A loop tryptophan, followed directly by a proline, marked the site studied here on mitochondrial monothiol glutaredoxin-5 from Fungi incertae sedis. The binder was a 122-residue nanobody (VHH). All structures and binding effects reported below came from prediction, not measurement.

Target sequence: MSRIFNLTKHAALRTGPFVRLQSRWLSDATKAAIEKEIKGNDVCVFMKGTPDEPMCGFSRATVTILTVQGVRNFKGVNVLEDPDLRSGIKEYSQWPTIPQVYVKGEFVGGCDIMLNMHKSGELESLLVKEGLIEPMTEASAADESTTGDKKGSS

Starting nanobody: QVQLQESGGGLVQAGGSLRLSCAASGTIRNADIAGWYRQAPGKERELVAGIFSTGLTEYADSVKGRFTISRDNAKNTVYLQMNSLKPEDTAVYYCAVYFISRGRPVTVYNYWGQGTQVTVSS

A model of the two together, with the target as the first chain:
């Protein structure tokens, strides 16, 4: 006996609003394009705009954080040029916002995660571990304090 | 472990307002993003508004200036104030919270409510 259903189709219809749409908004082509970028670049940022011309404050902040950390050669991918990429990267990472940062093919986070990791020193540790920057020395730490408004406020 | 329950949906005429509430059964004060999504018939789910742990907010272009997200950590609740509603705002609205593990590898955990219907008549 199909007890859970008494063949009462209404029970199946109650599984919710997601039943009607299993669309593949992450196509094989879009997935392949994403993987090419994240595997082909040590640091890759899917962002609004480009690293030279970020088009939102979150993308600008993310680029700034990477630059301050000493990452000189990261790839910026402008999702505004490709709506399929813009929605596809969110499905790929299961993270709902832009920007998205990948290091050595692994998703790291968006703007707020990057900021928190930067403040905690966790981002420097990750980048040093991956061989992408050199460890900060005592002299280098003194120099970094001149970059402006990031003080030891929370 | 977090359970989310939306409320405040319903039928409203174009130009009207609704306020959605999302009550959480577990703490959401350390969620990296808390937000509202919607899914209209025949369309993909989209982020409507998000509020980051830093207090920064993000809105879909189609709702900017009309919708306001806020969070009350003491009440463990996220709100979406929806003003100047249009028929194209008709959708099921979902509350969601996202957590990101800071270990290696990075892992995203997310929790969703059951959804609340918003219908805007012309």
């Amino acid at each position: 006996m199909s007890r859970i259903f008494n063949l009462t189709k209404h029970a199946a219809l109650r599984t919710g609003p997601f039943v009607r749409l299993q669309s593949r908004w992450l196509s094989d082509a879009t997935k392949a394009a994403i993987e090419k970028e994240i595997k082909g670049n040590d640091v890759c940022v899917f962002m609004k705009g480009t690293p030279d011309e970020p088009m939102c404050g979150f993308s600008r902040a993310t680029v700034t954080i990477l630059t301050v950390q000493g990452v000189r050669n990261f790839k910026g991918v402008n999702v505004l040029e490709d709506p399929d990429l813009r929605s596809g990267i969110k499905e790929y990472s299961q993270w709902p916002t832009i920007p998205q940062v990948y290091v050595k093919g692994e998703f790291v986070g968006g703007c707020d995660i990057m900021l928190n990791m930067h403040k905690s020193g966790e981002l420097e540790s990750l980048l040093v571990k991956e061989g992408l920057i050199e460890p900060m020395t005592e002299a280098s730490a003194a120099d970094e304090s001149t970059t402006g408004d990031k003080k030891g406020s929370s | 472990q977090v359970q989310l329950q939306e409320s405040g949906g319903g039928l409203v005429q174009a130009g009207g307002s609704l306020r959605l509430s999302c009550a959480a059964s577990g703490t959401i004060r350390n969620a990296d993003i808390a937000g509202w999504y919607r899914q209209a018939p025949g369309k993909e789910r989209e982020l409507v508004a998000g509020i980051f742990s830093t207090g920064l907010t993000e809105y879909a272009d189609s709702v900017k200036g009309r919708f306001t997200i806020s969070r009350d950590n003491a009440k463990n609740t996220v709100y979406l104030q929806m003003n100047s509603l249009k028929p194209e705002d008709t959708a099921v609205y979902y509350c969601a919270v996202y957590f990101i593990s800071r270990g290696r590898p990075v892992t995203v955990y997310n929790y969703w409510g059951q959804g609340t219907q918003v219908t805007v008549s012309s």

Residues were numbered sequentially along each chain, without an antibody numbering scheme. In the starting model, target W95 and P96 met the binder's CDR1 and CDR3 loops. CDR2 lay against target F58, T97 and D112, while CDR3 extended past target F107 to L126 and E130. Each variant was built on the best design so far, termed the baseline, and compared with it.

## Variant 1: Y98F/V106I

As a result of Y98F/V106I, predicted affinity was lost. In CDR3, binder Y98 had rested against target W95 and P96, and binder V106 against target F107. The substitutions removed a hydroxyl and added a carbon, respectively. Conservative as they were, the variant could not be placed reliably, and the old contacts did not explain why.

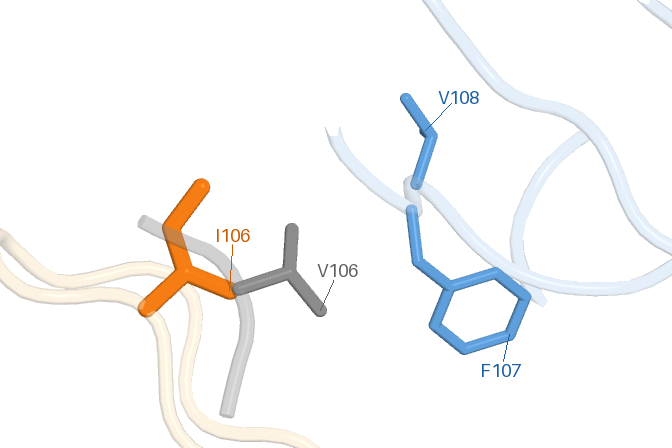
V106I near target F107 and V108, with the variant overlaid on the earlier pose, the old side chain gray, the new one orange and target residues blue. Dashes in these pictures mark polar contacts in a single prediction; the text goes by what most predictions agree on, which may be fewer bonds.

## Variant 2: F52N/L56R

Benchmarked against the baseline, F52N/L56R ranked lower for predicted binding. Binder F52 and L56, in CDR2, had both contacted target F58, with F52 also reaching T97 and D112. No dependable pose emerged. An amide and a charged side chain may have been poor replacements for nonpolar cover on the phenyl ring.

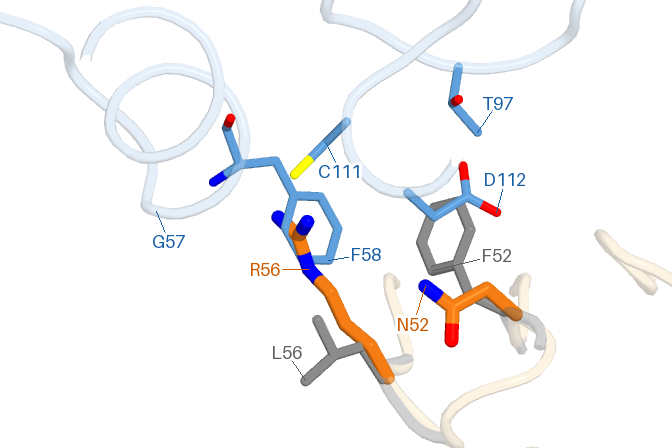
F52N/L56R overlaid on the earlier pose, with target G57, F58, T97, C111 and D112.

## Variant 3: R102W/V106L

With R102W/V106L in place, modelled binding was weaker than for the baseline. Binder R102, in CDR3, had only grazed target N116, M117 and E122. Tryptophan removed a positive charge near that glutamate, while leucine changed the shape presented to target F107. Either could have mattered, but the pose was too uncertain to tell.

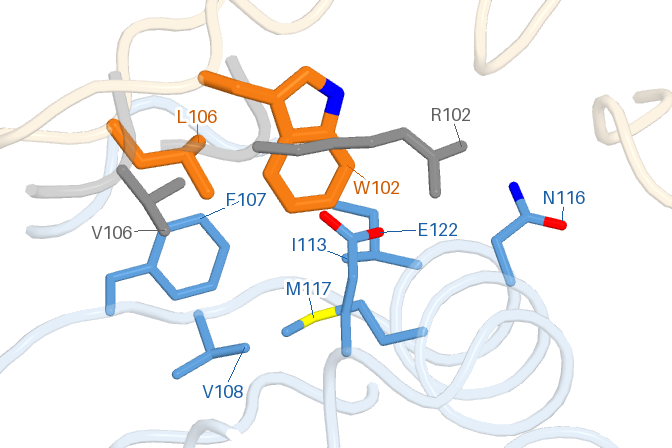
R102W/V106L with target F107, V108, I113, N116, M117 and E122.

## Variant 4: R102Y/V106L

When R102Y/V106L was assessed, the binder was predicted to underperform the baseline. A smaller, more polar ring facing target N116, M117 and E122 also left the pose unresolved. Because this variant and the previous one shared both V106L and the loss of arginine, those effects could not be separated.

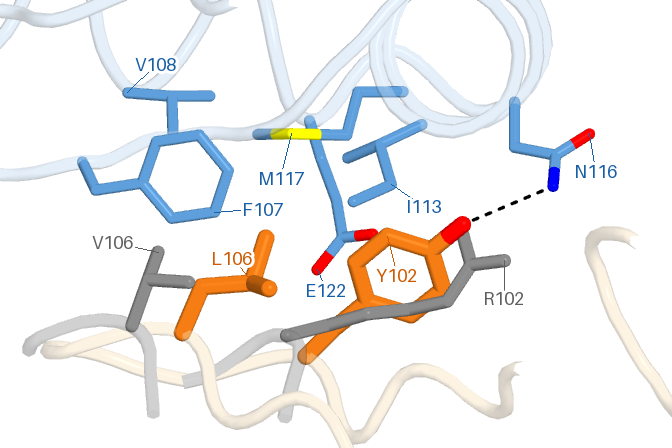
R102Y/V106L beside target F107, V108, I113, N116, M117 and E122.

## Variant 5: I33E/Y98I

If the binder took on I33E/Y98I, its engagement with the target was expected to be impaired. Binder I33, in CDR1, had shared target W95 and P96 with binder Y98. The new contacts could not be established, but a carboxylate against these largely nonpolar rings would probably be costly to desolvate. Isoleucine also removed the ring at binder position 98.

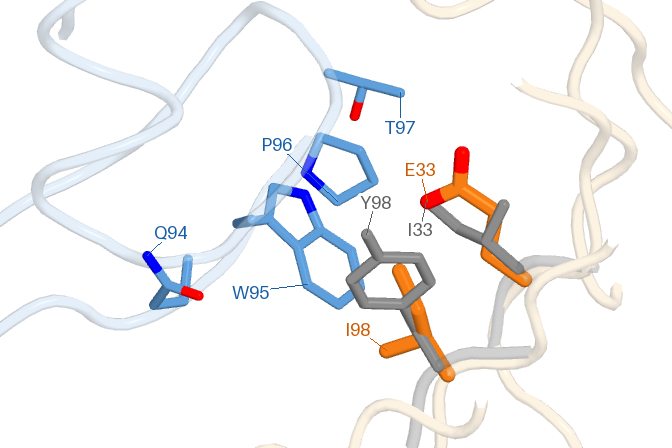
I33E/Y98I superposed on the earlier pose, with target Q94, W95, P96 and T97.

## Variant 6: Y98R/I100M

Y98R/I100M brought a loss of computed affinity. Binder I100, in CDR3, had fitted against target W95, F107 and I113. Methionine kept the hydrophobic character but was longer and more flexible, and arginine brought a charge to the position facing target W95 and P96. Although arginine can stack on tryptophan, no credible arrangement was found.

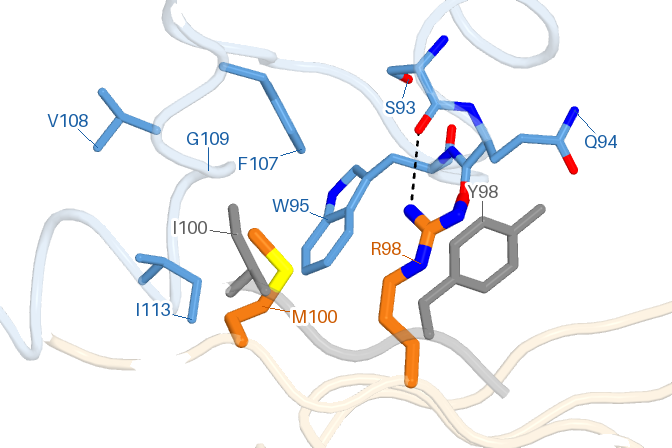
Y98R/I100M with target S93, Q94, W95, F107, V108, G109 and I113.

## Variant 7: L56V/Y98A

The L56V/Y98A variant ranked below the baseline for predicted binding. Both binder side chains became shorter, one facing target F58 and the other target W95 and P96. Reduced nonpolar contact at both patches was a plausible cause, though the placement was too doubtful to confirm it.

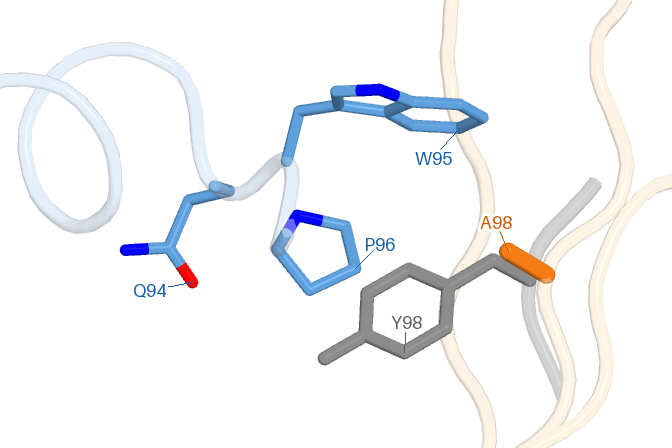
Y98A laid onto the earlier pose, with target Q94, W95 and P96.

## Variant 8: F52Y/P105F

With F52Y/P105F, binding was predicted to be weaker than for the baseline. Tyrosine added a hydroxyl to the binder ring lying among target F58, T97 and D112. Binder P105 had made only slight contact with target E106, but its rigid backbone may have helped shape CDR3. The model settled on no reliable pose.

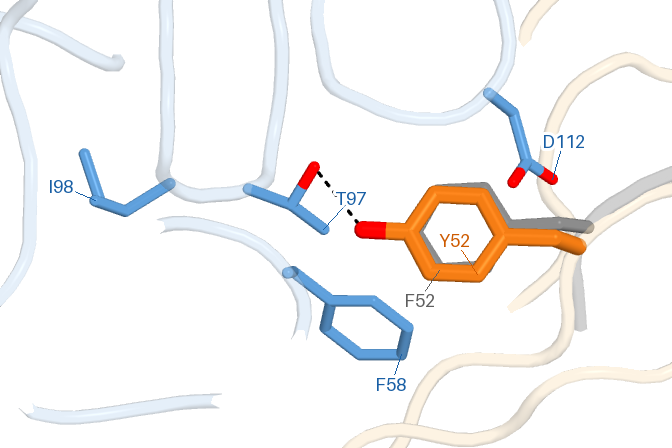
F52Y with target F58, T97, I98 and D112.

## Variant 9: L56V/R104L

Assessment of L56V/R104L gave a binder that underperformed the baseline in the prediction. Binder R104, in CDR3, had lain against target L126 and formed a salt bridge with E130. Leucine could not keep that bridge, and valine shortened the side chain facing target F58. The pose was indeterminate, and neither substitution could be singled out.

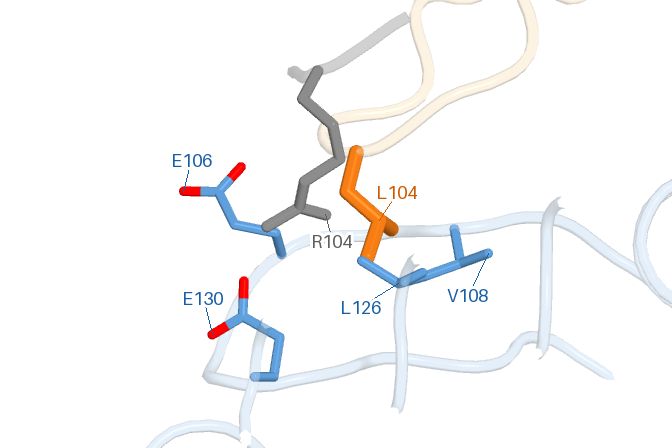
R104L overlaid on the earlier pose, with target E106, V108, L126 and E130.

## Variant 10: Y98R/V106T

On taking on Y98R/V106T, the binder was expected to engage the target less well. Threonine kept the shape of valine but put a hydroxyl toward target F107, and arginine again replaced the ring beside target W95 and P96. Added polarity may have been unfavorable, but no trustworthy pose was obtained. The starting design remained the baseline.

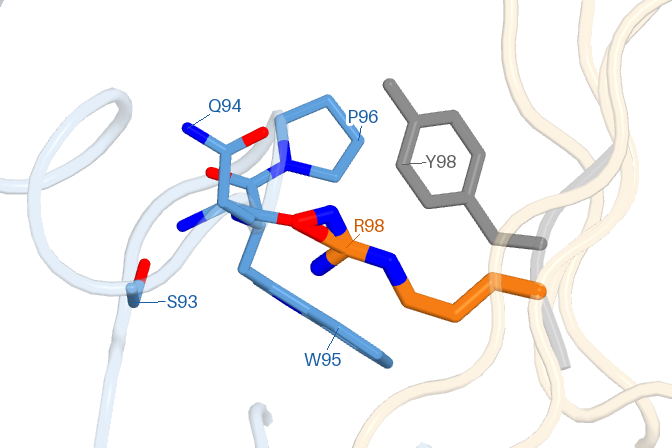
Y98R with target S93, Q94, W95 and P96.

## Variant 11: T54S/Y98H

As a result of T54S/Y98H, a large gain in affinity was predicted. In CDR2, binder T54 had simply rested against target D112, whereas S54 formed a hydrogen bond to it. Binder H98 kept the contacts with target W95 and P96. The pose shifted, and binder N110 gained a hydrogen bond to the backbone of target Q94.

Losing a methyl may have freed the hydroxyl to approach the carboxylate, and a compact polar ring may have suited the shifted pose. Their shares of the gain were unknown. Both substitutions were carried forward.

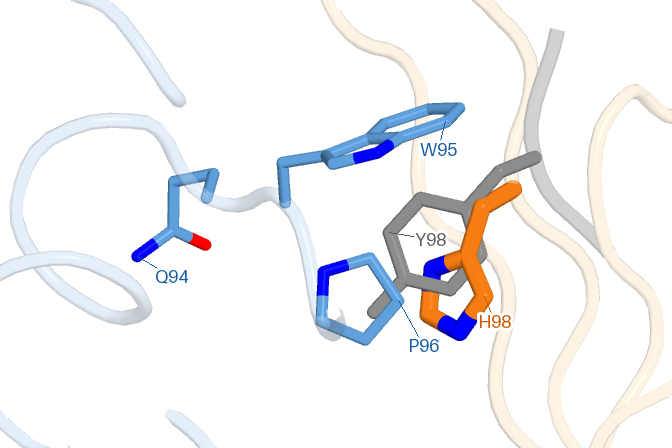
Y98H with target Q94, W95 and P96.

## Variant 12: I33L/R104L

Benchmarked against the new baseline, I33L/R104L ranked far higher for predicted binding. Binder L33 retained the contacts with target W95 and P96. Binder R104 had by then been forming salt bridges with target E106 and E130 while touching L126, and L104 lay against all three without the charge pairing. The pose moved again, and binder V108 lost contact with target W95.

Exposed salt bridges often contribute little, and leucine may have suited target L126 and the glutamates' aliphatic portions. However, R104L had also appeared in the lower-ranked variant 9, so the difference presumably lay in the partner substitution or the baseline. Both substitutions were retained.

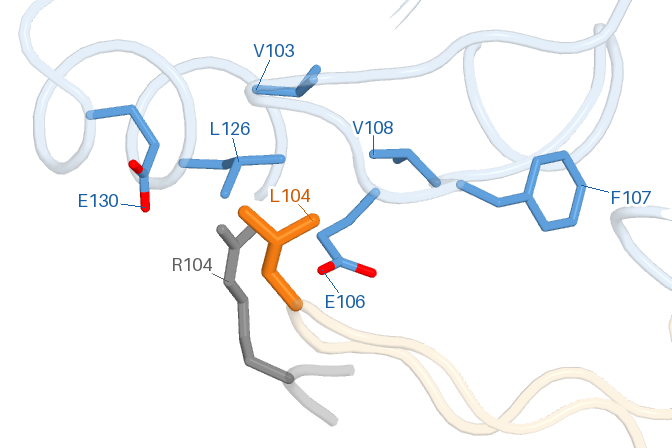
R104L with target V103, E106, F107, V108, L126 and E130.

## Variant 13: I100V/V108M

With I100V/V108M in place, modelled binding was stronger than for the baseline. In CDR3, the smaller binder V100 kept target W95 and I113 but gave up F107. Binder M108 kept target Q94 and F107 and also reached W95, suggesting that the longer side chain complemented the shorter one.

Elsewhere, binder L47 met target P96, and binder S53 gained a hydrogen bond to target N116. Against these gains, binder D32 drew away from target W95, binder H98 largely withdrew from W95 and P96, and binder E44 approached the like-charged target E91. The variant became the baseline.

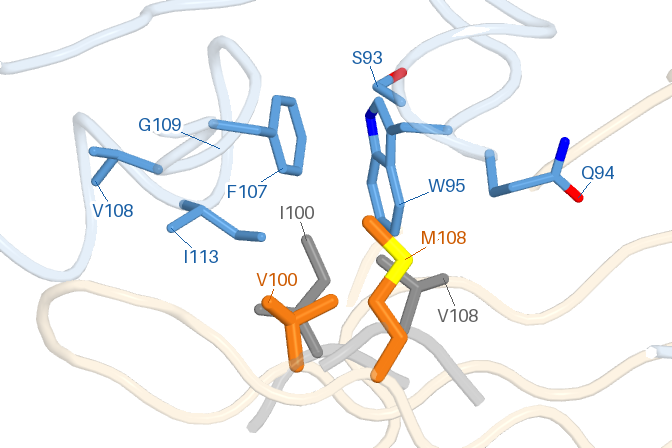
I100V/V108M with target S93, Q94, W95, F107, V108, G109 and I113.

## Variant 14: L33G/M108F

When L33G/M108F was assessed, the binder was predicted to underperform the baseline by a wide margin. Glycine removed the side chain covering target W95 and P96, and phenylalanine put a rigid ring where methionine had fitted along target Q94, W95 and F107. No reliable complex resulted, perhaps because of a gap on one side of the tryptophan or crowding on the other.

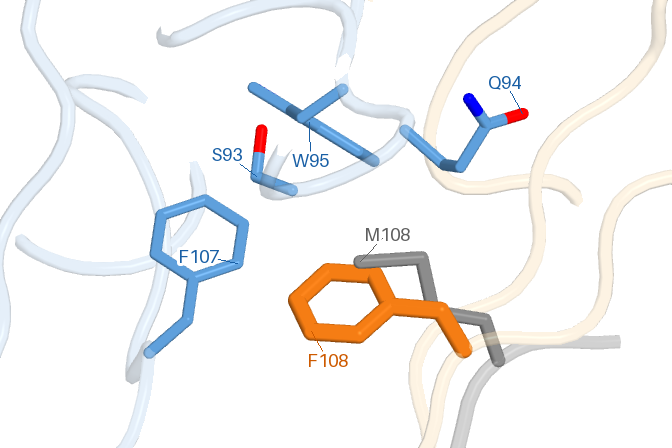
M108F with target S93, Q94, W95 and F107.

## Variant 15: S54Y/H98D

If the binder took on S54Y/H98D, its engagement was expected to be severely impaired. Tyrosine was probably too long to reproduce the hydrogen bond from binder S54 to target D112. Binder H98 had only brushed target W95, but aspartate introduced a negative charge beside that ring. The uncertain pose left both explanations open.

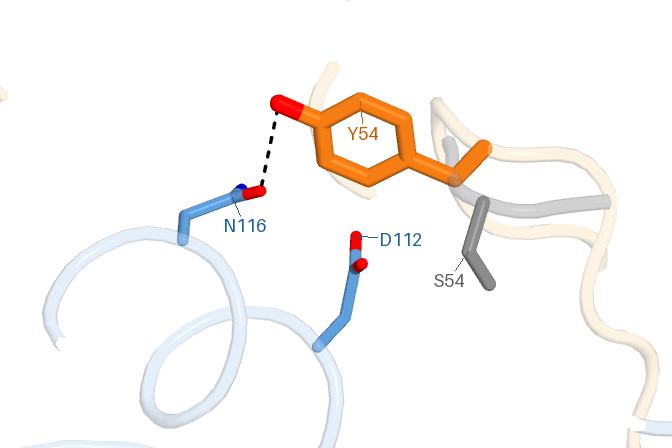
S54Y with target D112 and N116.

## Variant 16: L104R/P105R

L104R/P105R caused a large loss of computed affinity. Binder L104 had been nestled against target V103, E106, L126 and E130, with binder P105 just touching E106. Despite the nearby glutamates, the arginine pair yielded no dependable pose. Loss of the leucine's fit or the proline's rigidity may have been responsible, and the baseline was kept.

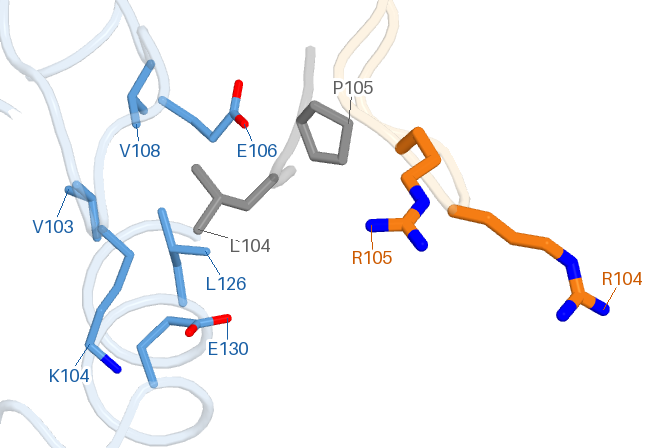
L104R/P105R superposed on the earlier pose, with target V103, K104, E106, V108, L126 and E130.

## Final design and site preferences

Variant 13 was the best design overall. It carried I33L/T54S/Y98H/I100V/R104L/V108M, had a confidently modelled interface and ranked far above the start for predicted binding.

Final nanobody: QVQLQESGGGLVQAGGSLRLSCAASGTIRNADLAGWYRQAPGKERELVAGIFSSGLTEYADSVKGRFTISRDNAKNTVYLQMNSLKPEDTAVYYCAVHFVSRGLPVTMYNYWGQGTQVTVSS

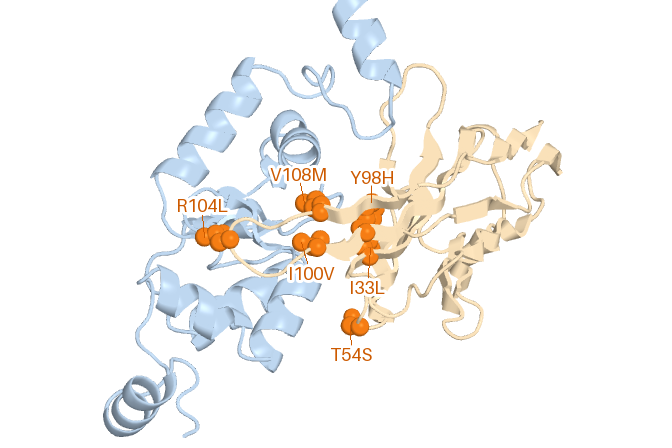
The final complex, with the target pale blue, the binder pale orange and side chains differing from the start as orange spheres.

All substitutions were made in pairs, so the preferences at individual positions were inferences. Around target W95 and P96, the predictions favored nonpolar cover from binder L33, V100 and M108, supported by framework Y37 and L47. Binder V100 also reached target I113, and M108 reached F107. Histidine was the only replacement at binder position 98 found in an improved variant, although it ended with little direct contact.

In CDR2, the predictions favored keeping hydrophobic F52 and L56 against target F58, with the small hydroxyl side chains of S53 and S54 hydrogen bonding to target D112, and S53 also to N116. In the later baselines, they favored leucine at binder position 104, against target V103, E106, L126 and E130, over a salt-bridging arginine.

The predictions disfavored variants with a charge or glycine at binder position 33, a charge at 98, or a bulky ring at 54 or 108. Every variant that replaced binder F52, L56, R102, P105 or V106 also ranked lower, so these residues were best left in place on the available evidence.